Q: An aspartate on one of the target's helices faces arginines from the antibody's heavy chain. What surrounds it, given these starting sequences?

Target, a four-helix bundle copper-binding protein from Bacteroidota: MKSEKTNKLEHELVKCMTACETCATLCLQEDDVKKMARCIMVLRDCSDICMLTAKFVGRSSEHAKHVMKECIEICRICAEETGKFETDHCQHCSAICKECVEACETWMQTK

Antibody Fv: VH: EVKLLESGGGLVQPGGSLKLSCAASGFTFSKAIMNWVRQAPGKGLEWIGEINAALNIINYTPSLKDKFIISRDNAKNTLYLQMIKVRSEDTALYYCVRFPGLKRPKSSWGQGTLVTVSA VL: QAVVTQESALTTSPGETVTLTCRSSTGAVKTIHFANWVQEKPDHLFTGLIGGASKRVPGVPARFSGSLIGDKAALTITGAQTEDEAIYFCALWIRSLWVFGGGTKLTVL

Structure prediction before any mutation:
């Protein structure tokens, strides 16, 4: 039986992963895609690291803390980058990434 | 100045269909997530769904999913709501809405278009 | 299936301070839920008051303020006026869906 903090963390990681995929896809559909290039790359990294981190947490990997440190950094950068843009999808994604960072940091403090 | 103007409401028989329009101006429509909201007589507000700017990703209130089709034409700055096989409980004022985000506090509402479903 | 709950009715007097609340069935209302408040006046005229939980829409009187208090979003009217008699809805973005509260009928006697 998983702790409530671990369950919340896994939920936040999956939510952030899917939000980043959706946001990156929406950025590709904007009129000025070149303006969004860095944002799209950061979103892809954030989606990938959230998925990897969820897997490592799920199997209680001895390497989960190492992966989590990278996840926190990448998600923080993603929240900052998406937060620069006024589009509704970027603002929604930034909010989700911020909550994900908080959940990851809380989990790191208990481990 | 943001303006949203709904049209296309009217009397429709049960089982019929109707397509509502919303003309938008005063903001970059092609970058906005747009929404439909309705209010039945004497009732509160019900969110019908949203359509994103880029992929036509459409999210509906789950219970309304098969009753409506939301679409948009960015070249015409127009949002659409196709109503399918209407029933008496679909009688309502229908509003097009742009909801706020963290950086943009303004929500924008049209004045609504009335759909009356009557035999 | 998130539910957003508001007081059904509140009564106040001119000059008084009144606070309307907005609660989510899924947990605490946070900035990520994009809490916003809209005023309904006759005939079904909707005006946005507050967005981003706390940011007043330009042109809205300063007596209206929004906040997150405890686990709820709140709309506070400081120095209520008779023209503030209206129905007030909150909306929250929860799990990628907009959810309205049932609305609060504010009576100003």
């Amino acid at each position: 039986m998983k702790s409530e903090k671990t369950n919340k963390l896994e939920h936040e990681l999956v939510k952030c992963m899917t939000a980043c995929e959706t946001c990156a896809t929406l950025c590709l559909q904007e009129d000025d895609v070149k303006k969004m290039a860095r944002c799209i790359m950061v979103l892809r990294d954030c989606s990938d690291i959230c998925m990897l981190t969820a897997k490592f947490v799920g199997r209680s990997s001895e390497h989960a803390k190492h992966v989590m440190k990278e996840c926190i950094e990448i998600c923080r950068i993603c929240a900052e980058e998406t937060g620069k843009f006024e589009t509704d999808h970027c603002q929604h994604c930034s909010a989700i990434c911020k909550e994900c960072v908080e959940a990851c940091e809380t989990w790191m403090q208990t481990k | 100045e943001v303006k949203l103007l709904e049209s296309g409401g009217g009397l429709v028989q049960p089982g019929g269909s109707l397509k509502l329009s919303c003309a938008a101006s005063g903001f970059t429509f092609s970058k906005a997530i747009m929404n439909w909201v309705r209010q039945a007589p004497g009732k509160g507000l019900e969110w019908i769904g949203e359509i994103n700017a880029a992929l036509n990703i459409i999210n509906y209130t789950p219970s309304l999913k098969d009753k409506f089709i939301i679409s948009r034409d960015n070249a015409k700055n127009t949002l659409y709501l196709q109503m399918i096989k209407v029933r008496s409980e679909d009688t309502a004022l229908y509003y097009c809405v742009r909801f706020p985000g963290l950086k943009r506090p303004k929500s924008s509402w049209g004045q609504g278009t009335l759909v009356t479903v009557s035999a | 299936q998130a539910v957003v709950t508001q007081e059904s009715a509140l009564t106040t007097s001119p000059g008084e301070t009144v606070t309307l609340t907005c609660r989510s069935s899924t947990g605490a209302v946070k900035t990520i839920h994009f809490a916003n408040w809209v005023q309904e006046k006759p005939d079904h005229l909707f005006t946005g008051l507050i967005g981003g939980a706390s940011k007043r829409v330009p042109g809205v009187p300063a007596r209206f303020s929004g906040s997150l208090i405890g686990d709820k979003a709140a709309l506070t009217i400081t120095g209520a006026q008779t023209e503030d008699e209206a129905i007030y809805f909150c909306a929250l973005w929860i799990r990628s869906l907009w959810v309205f509260g049932g609305g609060t009928k504010l009576t100003v006697l």

A: All structures and binding effects here come from computation, with none measured in a laboratory. Numbering is sequential along each chain. The aspartate is target D88, salt-bridged to heavy R98 and R104. Nearby, target H92 meets heavy I33 and light F34 and W93. Heavy CDR-H2 covers target T22, T25 and L26.

Q: What does heavy L55F + light W93N do in the first round?

A: It is expected to reduce affinity. Heavy L55 in CDR-H2 rests on target T25 and L26, and light W93 in CDR-L3 covers target H92 and I96. The variant has no reliable pose, though small, polar asparagine plausibly replaces that broad ring poorly.

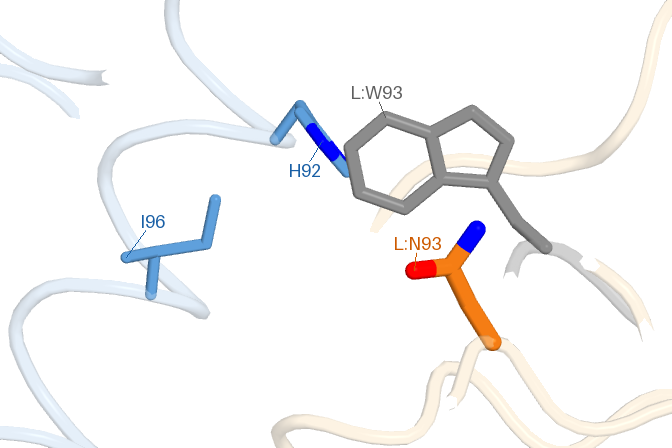
Light W93N beside target H92 and I96, with the old side chain gray, the new one orange and target residues blue. Dashes in these pictures mark polar contacts in a single prediction; only those that persist from model to model count as bonds in the text.

Q: And heavy A54F + light W93K?

A: Predicted affinity decreases. Heavy A54 in CDR-H2 lies against target L26, where phenylalanine may be too bulky, while lysine brings charge toward hydrophobic target I96. With no dependable pose, both explanations are inferences.

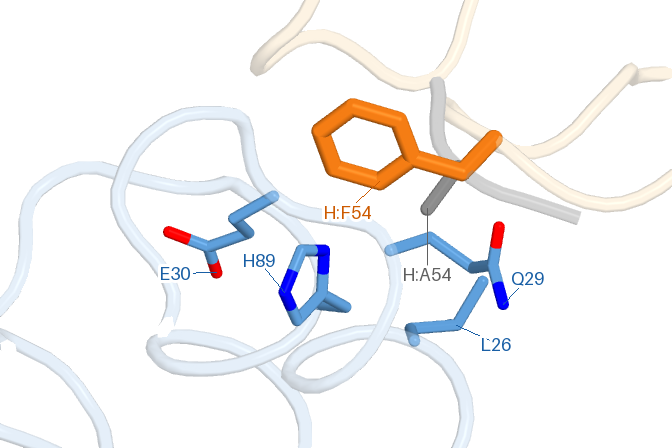
Heavy A54F near target L26, Q29, E30 and H89.

Q: How about heavy A54V + light I32G?

A: The pair is predicted to be harmful, and its placement is uncertain. Valine adds branching beside target L26, and glycine removes the CDR-L1 side chain that touches target A95 and E99. Either could be responsible.

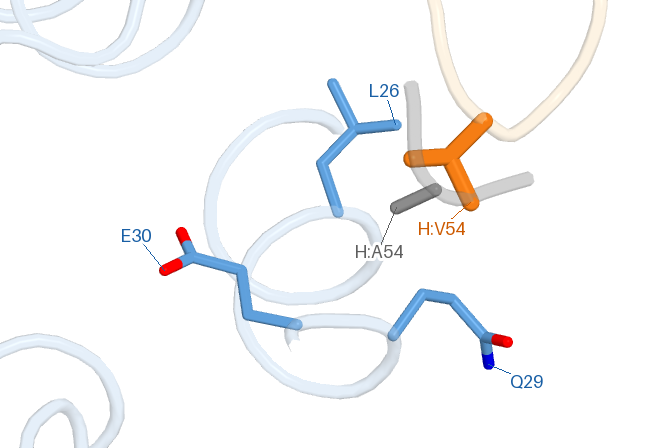
Heavy A54V near target L26, Q29 and E30.

Q: What comes of heavy A32H + light K30H + light I32F?

A: Affinity is expected to fall. Originally, heavy A32 in CDR-H1 grazes target D88, light K30 in CDR-L1 has no lasting contact, and light I32 meets target A95 and E99. The new rings may be hard to accommodate, but no trustworthy pose shows how.

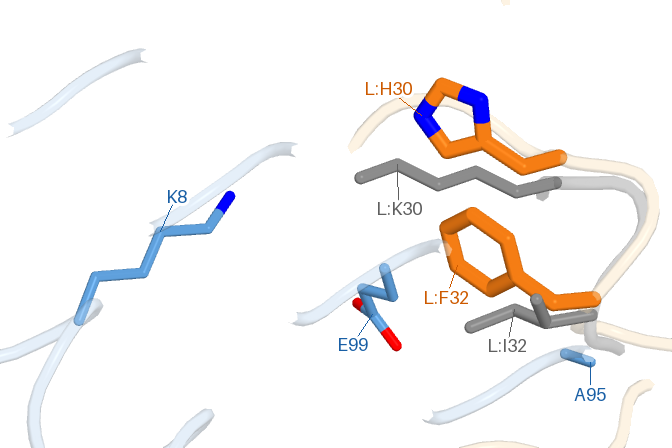
Light I32F and K30H with target K8, A95 and E99.

Q: What about heavy A54D + R98Q?

A: Predicted affinity drops, again without a settled pose. Glutamine cannot reproduce the salt bridge from heavy R98 in CDR-H3 to target D88, and aspartate puts charge beside nonpolar target L26. Both seem costly.

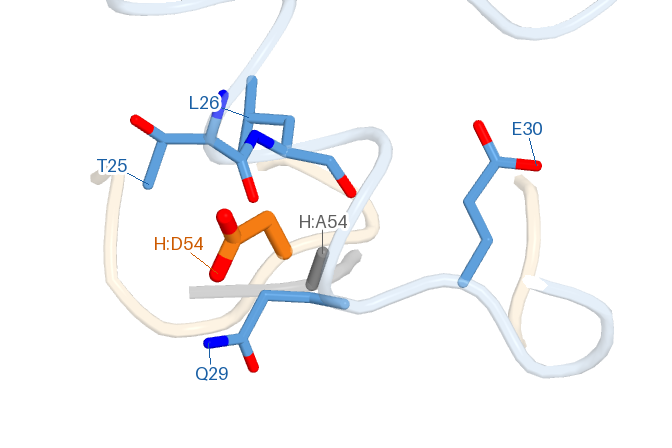
Heavy A54D, laid onto the earlier pose, near target T25, L26, Q29 and E30.

Q: How does heavy N52E + L55I fare?

A: It is expected to reduce affinity, so the start remains the running best. Heavy N52 in CDR-H2 only brushes target L26, where an acid may be unwelcome. Isoleucine branches earlier than leucine and may fit target T25 and L26 less well. The pose is too uncertain to say.

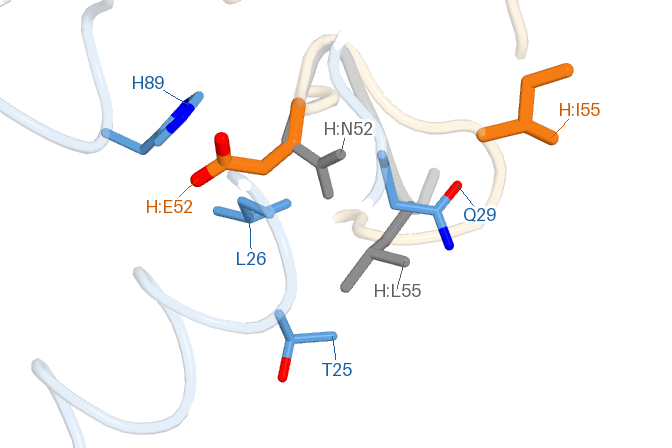
Heavy L55I and N52E, laid onto the earlier pose, near target T25, L26, Q29 and H89.

Q: And heavy K103H + light I32R?

A: This is predicted to be harmless, with affinity about level, and is not carried forward. In CDR-H3, histidine keeps the lysine's hydrogen bond to the target G83 backbone and adds contact with target E86 and Q91. The arginine still meets target A95 and E99, reaches K98 and salt-bridges to E102. These extra contacts do not explain the flat result.

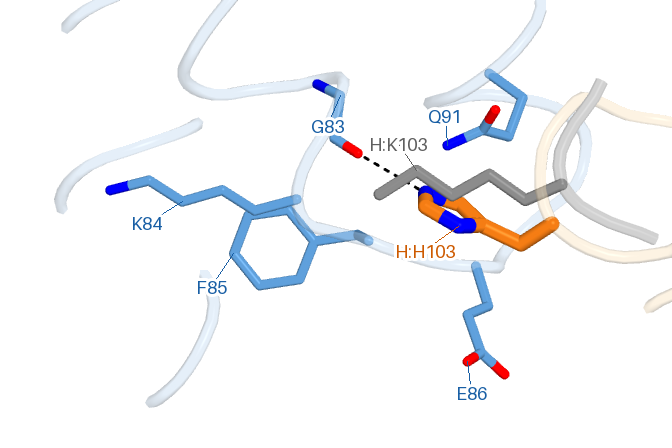
Heavy K103H with target G83, K84, F85, E86 and Q91.

Q: What does heavy G101F do?

A: It is expected to enhance affinity greatly and becomes the running best. The CDR-H3 glycine makes no steady contact, whereas phenylalanine lies against target D88, Q91 and H92, apparently filling vacant space. Heavy E50 also gains a hydrogen bond to target H92, while heavy K103 loses its bond to target G83. As the only substitution, it earns the credit.

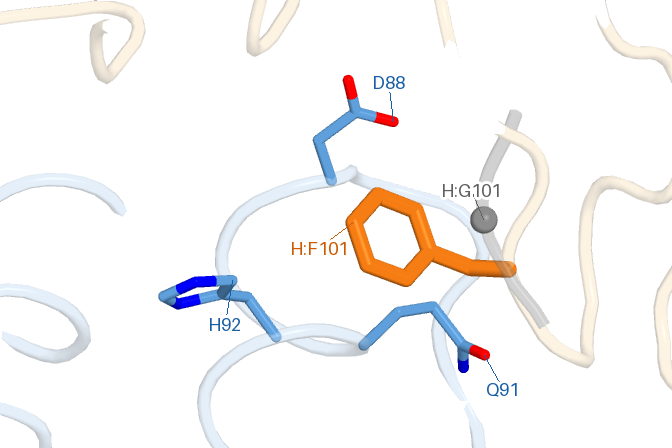
Heavy G101F with target D88, Q91 and H92.

Q: What follows from heavy N52Q + I57V?

A: Predicted affinity increases, and both join the running best. In CDR-H2, the longer glutamine settles against target T22, which asparagine only skims, while the shorter valine eases off it. Heavy E50 now presses on target H92, and light S96 on target K15. The substitutions may complement each other, but neither is tested alone.

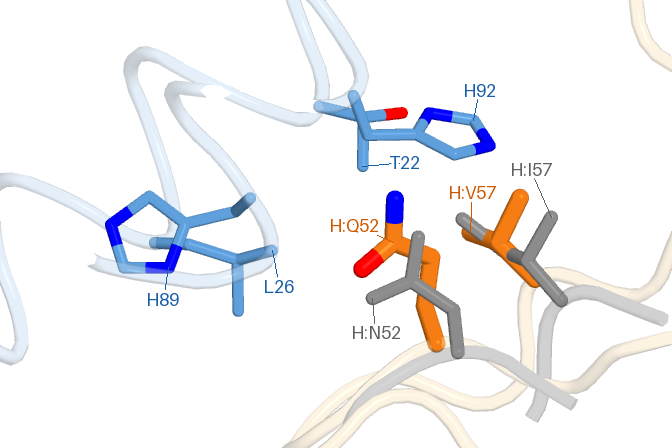
Heavy N52Q and I57V near target T22, L26, H89 and H92.

Q: And heavy I33H + L55Y?

A: Predicted affinity decreases sharply, and no reliable pose emerges. Heavy I33 in CDR-H1 nestles against target D88 and H92, with a backbone hydrogen bond to D88, while heavy L55 covers target T25 and L26. Polar aromatic rings may fit these aliphatic positions badly.

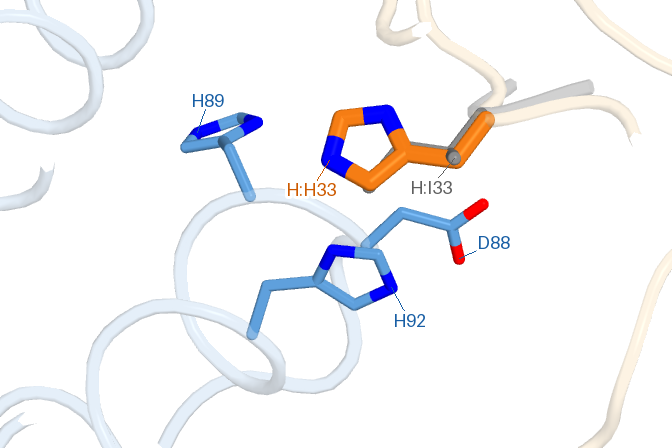
Heavy I33H near target D88, H89 and H92.

Q: What happens with heavy A32S + L55Y + L102H?

A: The combination is predicted to be very harmful. Serine grazes target D88 just as alanine does, but tyrosine loses the leucine's hold on target T25 and L26. In CDR-H3, the backbone hydrogen bonds from heavy 102 and K103 to target Q91 disappear. So do the heavy R98 salt bridge to target D88 and heavy E50's packing against target H92, suggesting a widespread disturbance.

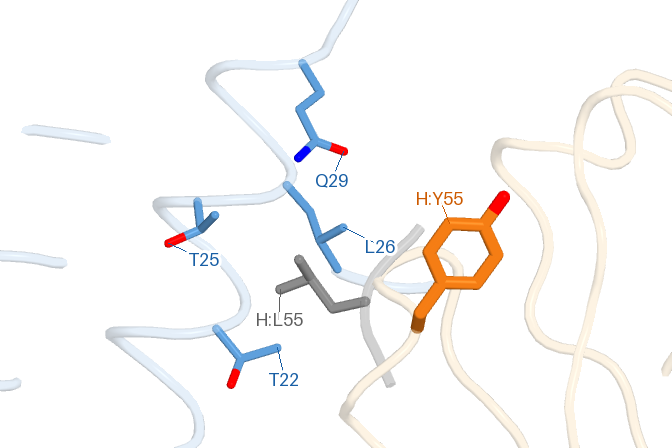
Heavy L55Y near target T22, T25, L26 and Q29.

Q: How about heavy I33V + heavy Q52S + light F34S?

A: These are expected to reduce affinity substantially, and the pose is unresolved. Each shrinks a contacting side chain: heavy I33 at target D88 and H92, heavy Q52 at target T22, and light F34, in CDR-L1, at target A95. Together they probably leave gaps.

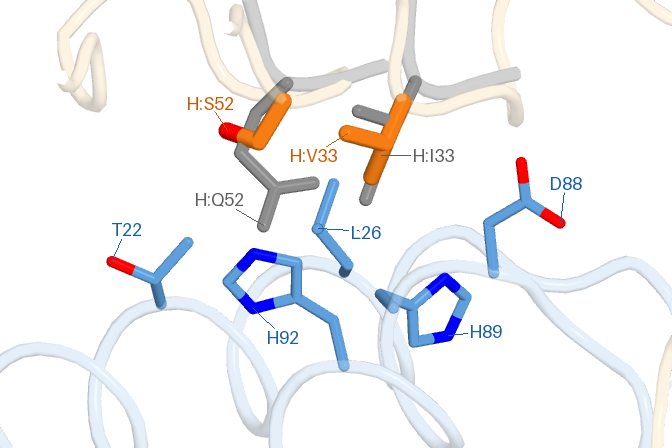
Heavy I33V and Q52S near target T22, L26, D88, H89 and H92.

Q: What does light I32H + F34L do?

A: The pair is predicted to be helpful and enters the running best. Light I32 by now touches only target K98; histidine keeps that contact, adds target E99 and hydrogen-bonds to target E102. Leucine preserves the contact with target A95. Light W93 leaves target A95, and light S96 loses a hydrogen bond to target K15. Histidine may suit this charged edge, but arginine also reached E102 in a round with no gain, so that contact may not suffice.

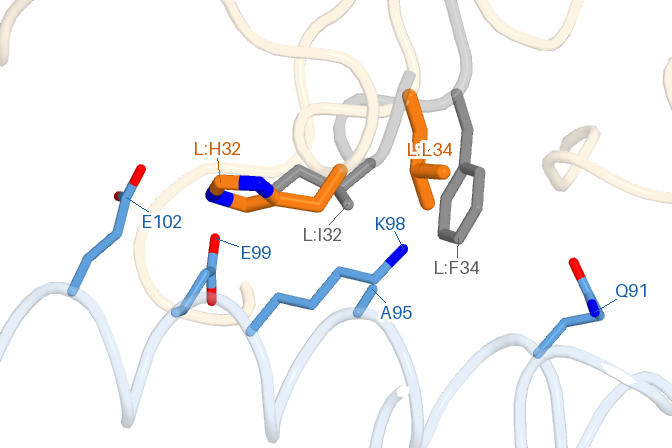
Light I32H and F34L with target Q91, A95, K98, E99 and E102.

Q: And heavy A53P + heavy L102P + light W93F?

A: Predicted affinity rises, making this the running best. Phenylalanine keeps the tryptophan's contacts with target H92 and I96 and adds A95. Heavy P53 in CDR-H2 newly brushes target L26, while heavy P102 gives up the backbone bond to target Q91. Heavy V57 regains target T22, and light S96 trades target K15 and E99 for I96. The prolines may stiffen their loops, but individual contributions are unknown.

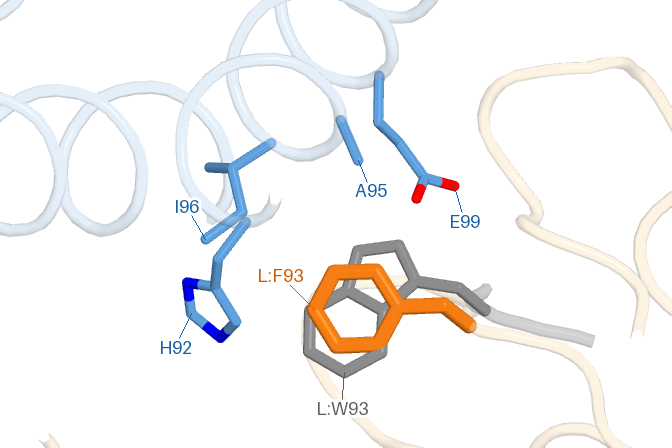
Light W93F with target H92, A95, I96 and E99.

Q: What about heavy F101D + light I94L?

A: Predicted affinity decreases. Aspartate still touches target Q91 but loses the ring's contact with H92 and sets a negative charge beside D88, which probably repels it. Heavy K103 loses its backbone bond to target Q91. Light 94 in CDR-L3 merely gives up a faint contact with target E99.

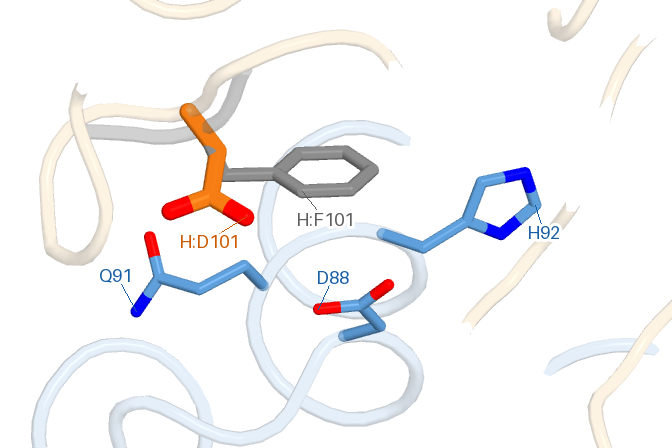
Heavy F101D with target D88, Q91 and H92.

Q: And heavy I33L + heavy K103F + light R95N?

A: This set is expected to reduce affinity. Heavy 33 retains its contacts with target D88 and H92, as does heavy 103 with target K84, E86 and Q91. In CDR-L3, asparagine keeps the backbone bonds to target K15 and E99, shedding both the contact with E12 and a like-charge approach to K8. The contacts explain little, though removing positive charges near target E86 and E12 may matter.

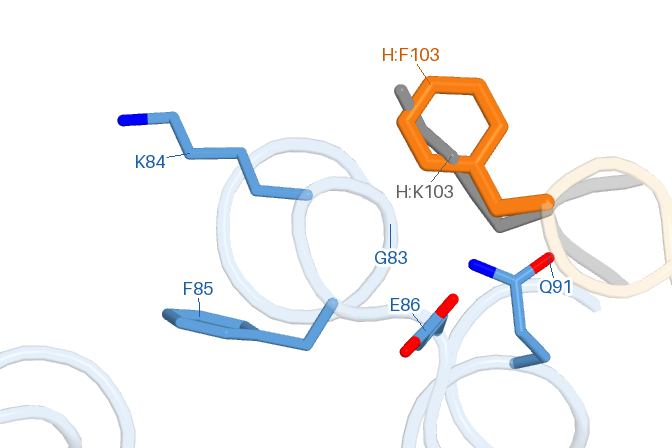
Heavy K103F with target G83, K84, F85, E86 and Q91.

Q: Which design comes out best overall?

A: The one from round 14, with predicted affinity far above the start and a confidently modelled interface. It carries heavy N52Q + A53P + I57V + G101F + L102P and light I32H + F34L + W93F.

Final sequence: VH: EVKLLESGGGLVQPGGSLKLSCAASGFTFSKAIMNWVRQAPGKGLEWIGEIQPALNVINYTPSLKDKFIISRDNAKNTLYLQMIKVRSEDTALYYCVRFPFPKRPKSSWGQGTLVTVSA VL: QAVVTQESALTTSPGETVTLTCRSSTGAVKTHHLANWVQEKPDHLFTGLIGGASKRVPGVPARFSGSLIGDKAALTITGAQTEDEAIYFCALFIRSLWVFGGGTKLTVL

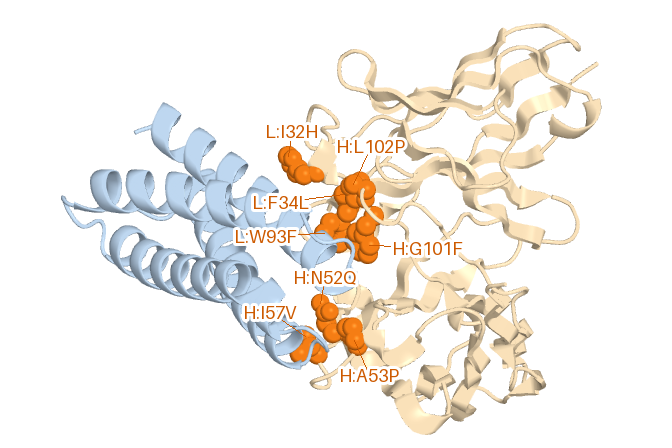
The final complex, with the target pale blue, the binder pale orange and side chains that differ from the start as orange spheres.

Q: What does this target want from a binder?

A: The predictions favor a core around target D88, Q91 and H92: an aromatic ring at heavy 101, the best-supported choice, with heavy I33 alongside, heavy R98 and R104 pairing with D88, and heavy E50 hydrogen-bonding to H92.

On one flank, they favor small heavy A54, aliphatic L55 and Q52 against target T22, T25 and L26. On the other, they favor hydrophobic light L34 and F93 at target A95 and I96, with polar light H32 reaching target E102.

They disfavor an acid beside target D88, larger residues at heavy 54, aromatics at heavy 55, polar replacements at light 93, and shrinking several contacting side chains at once. Those cautions all come from combined substitutions, so each is tentative.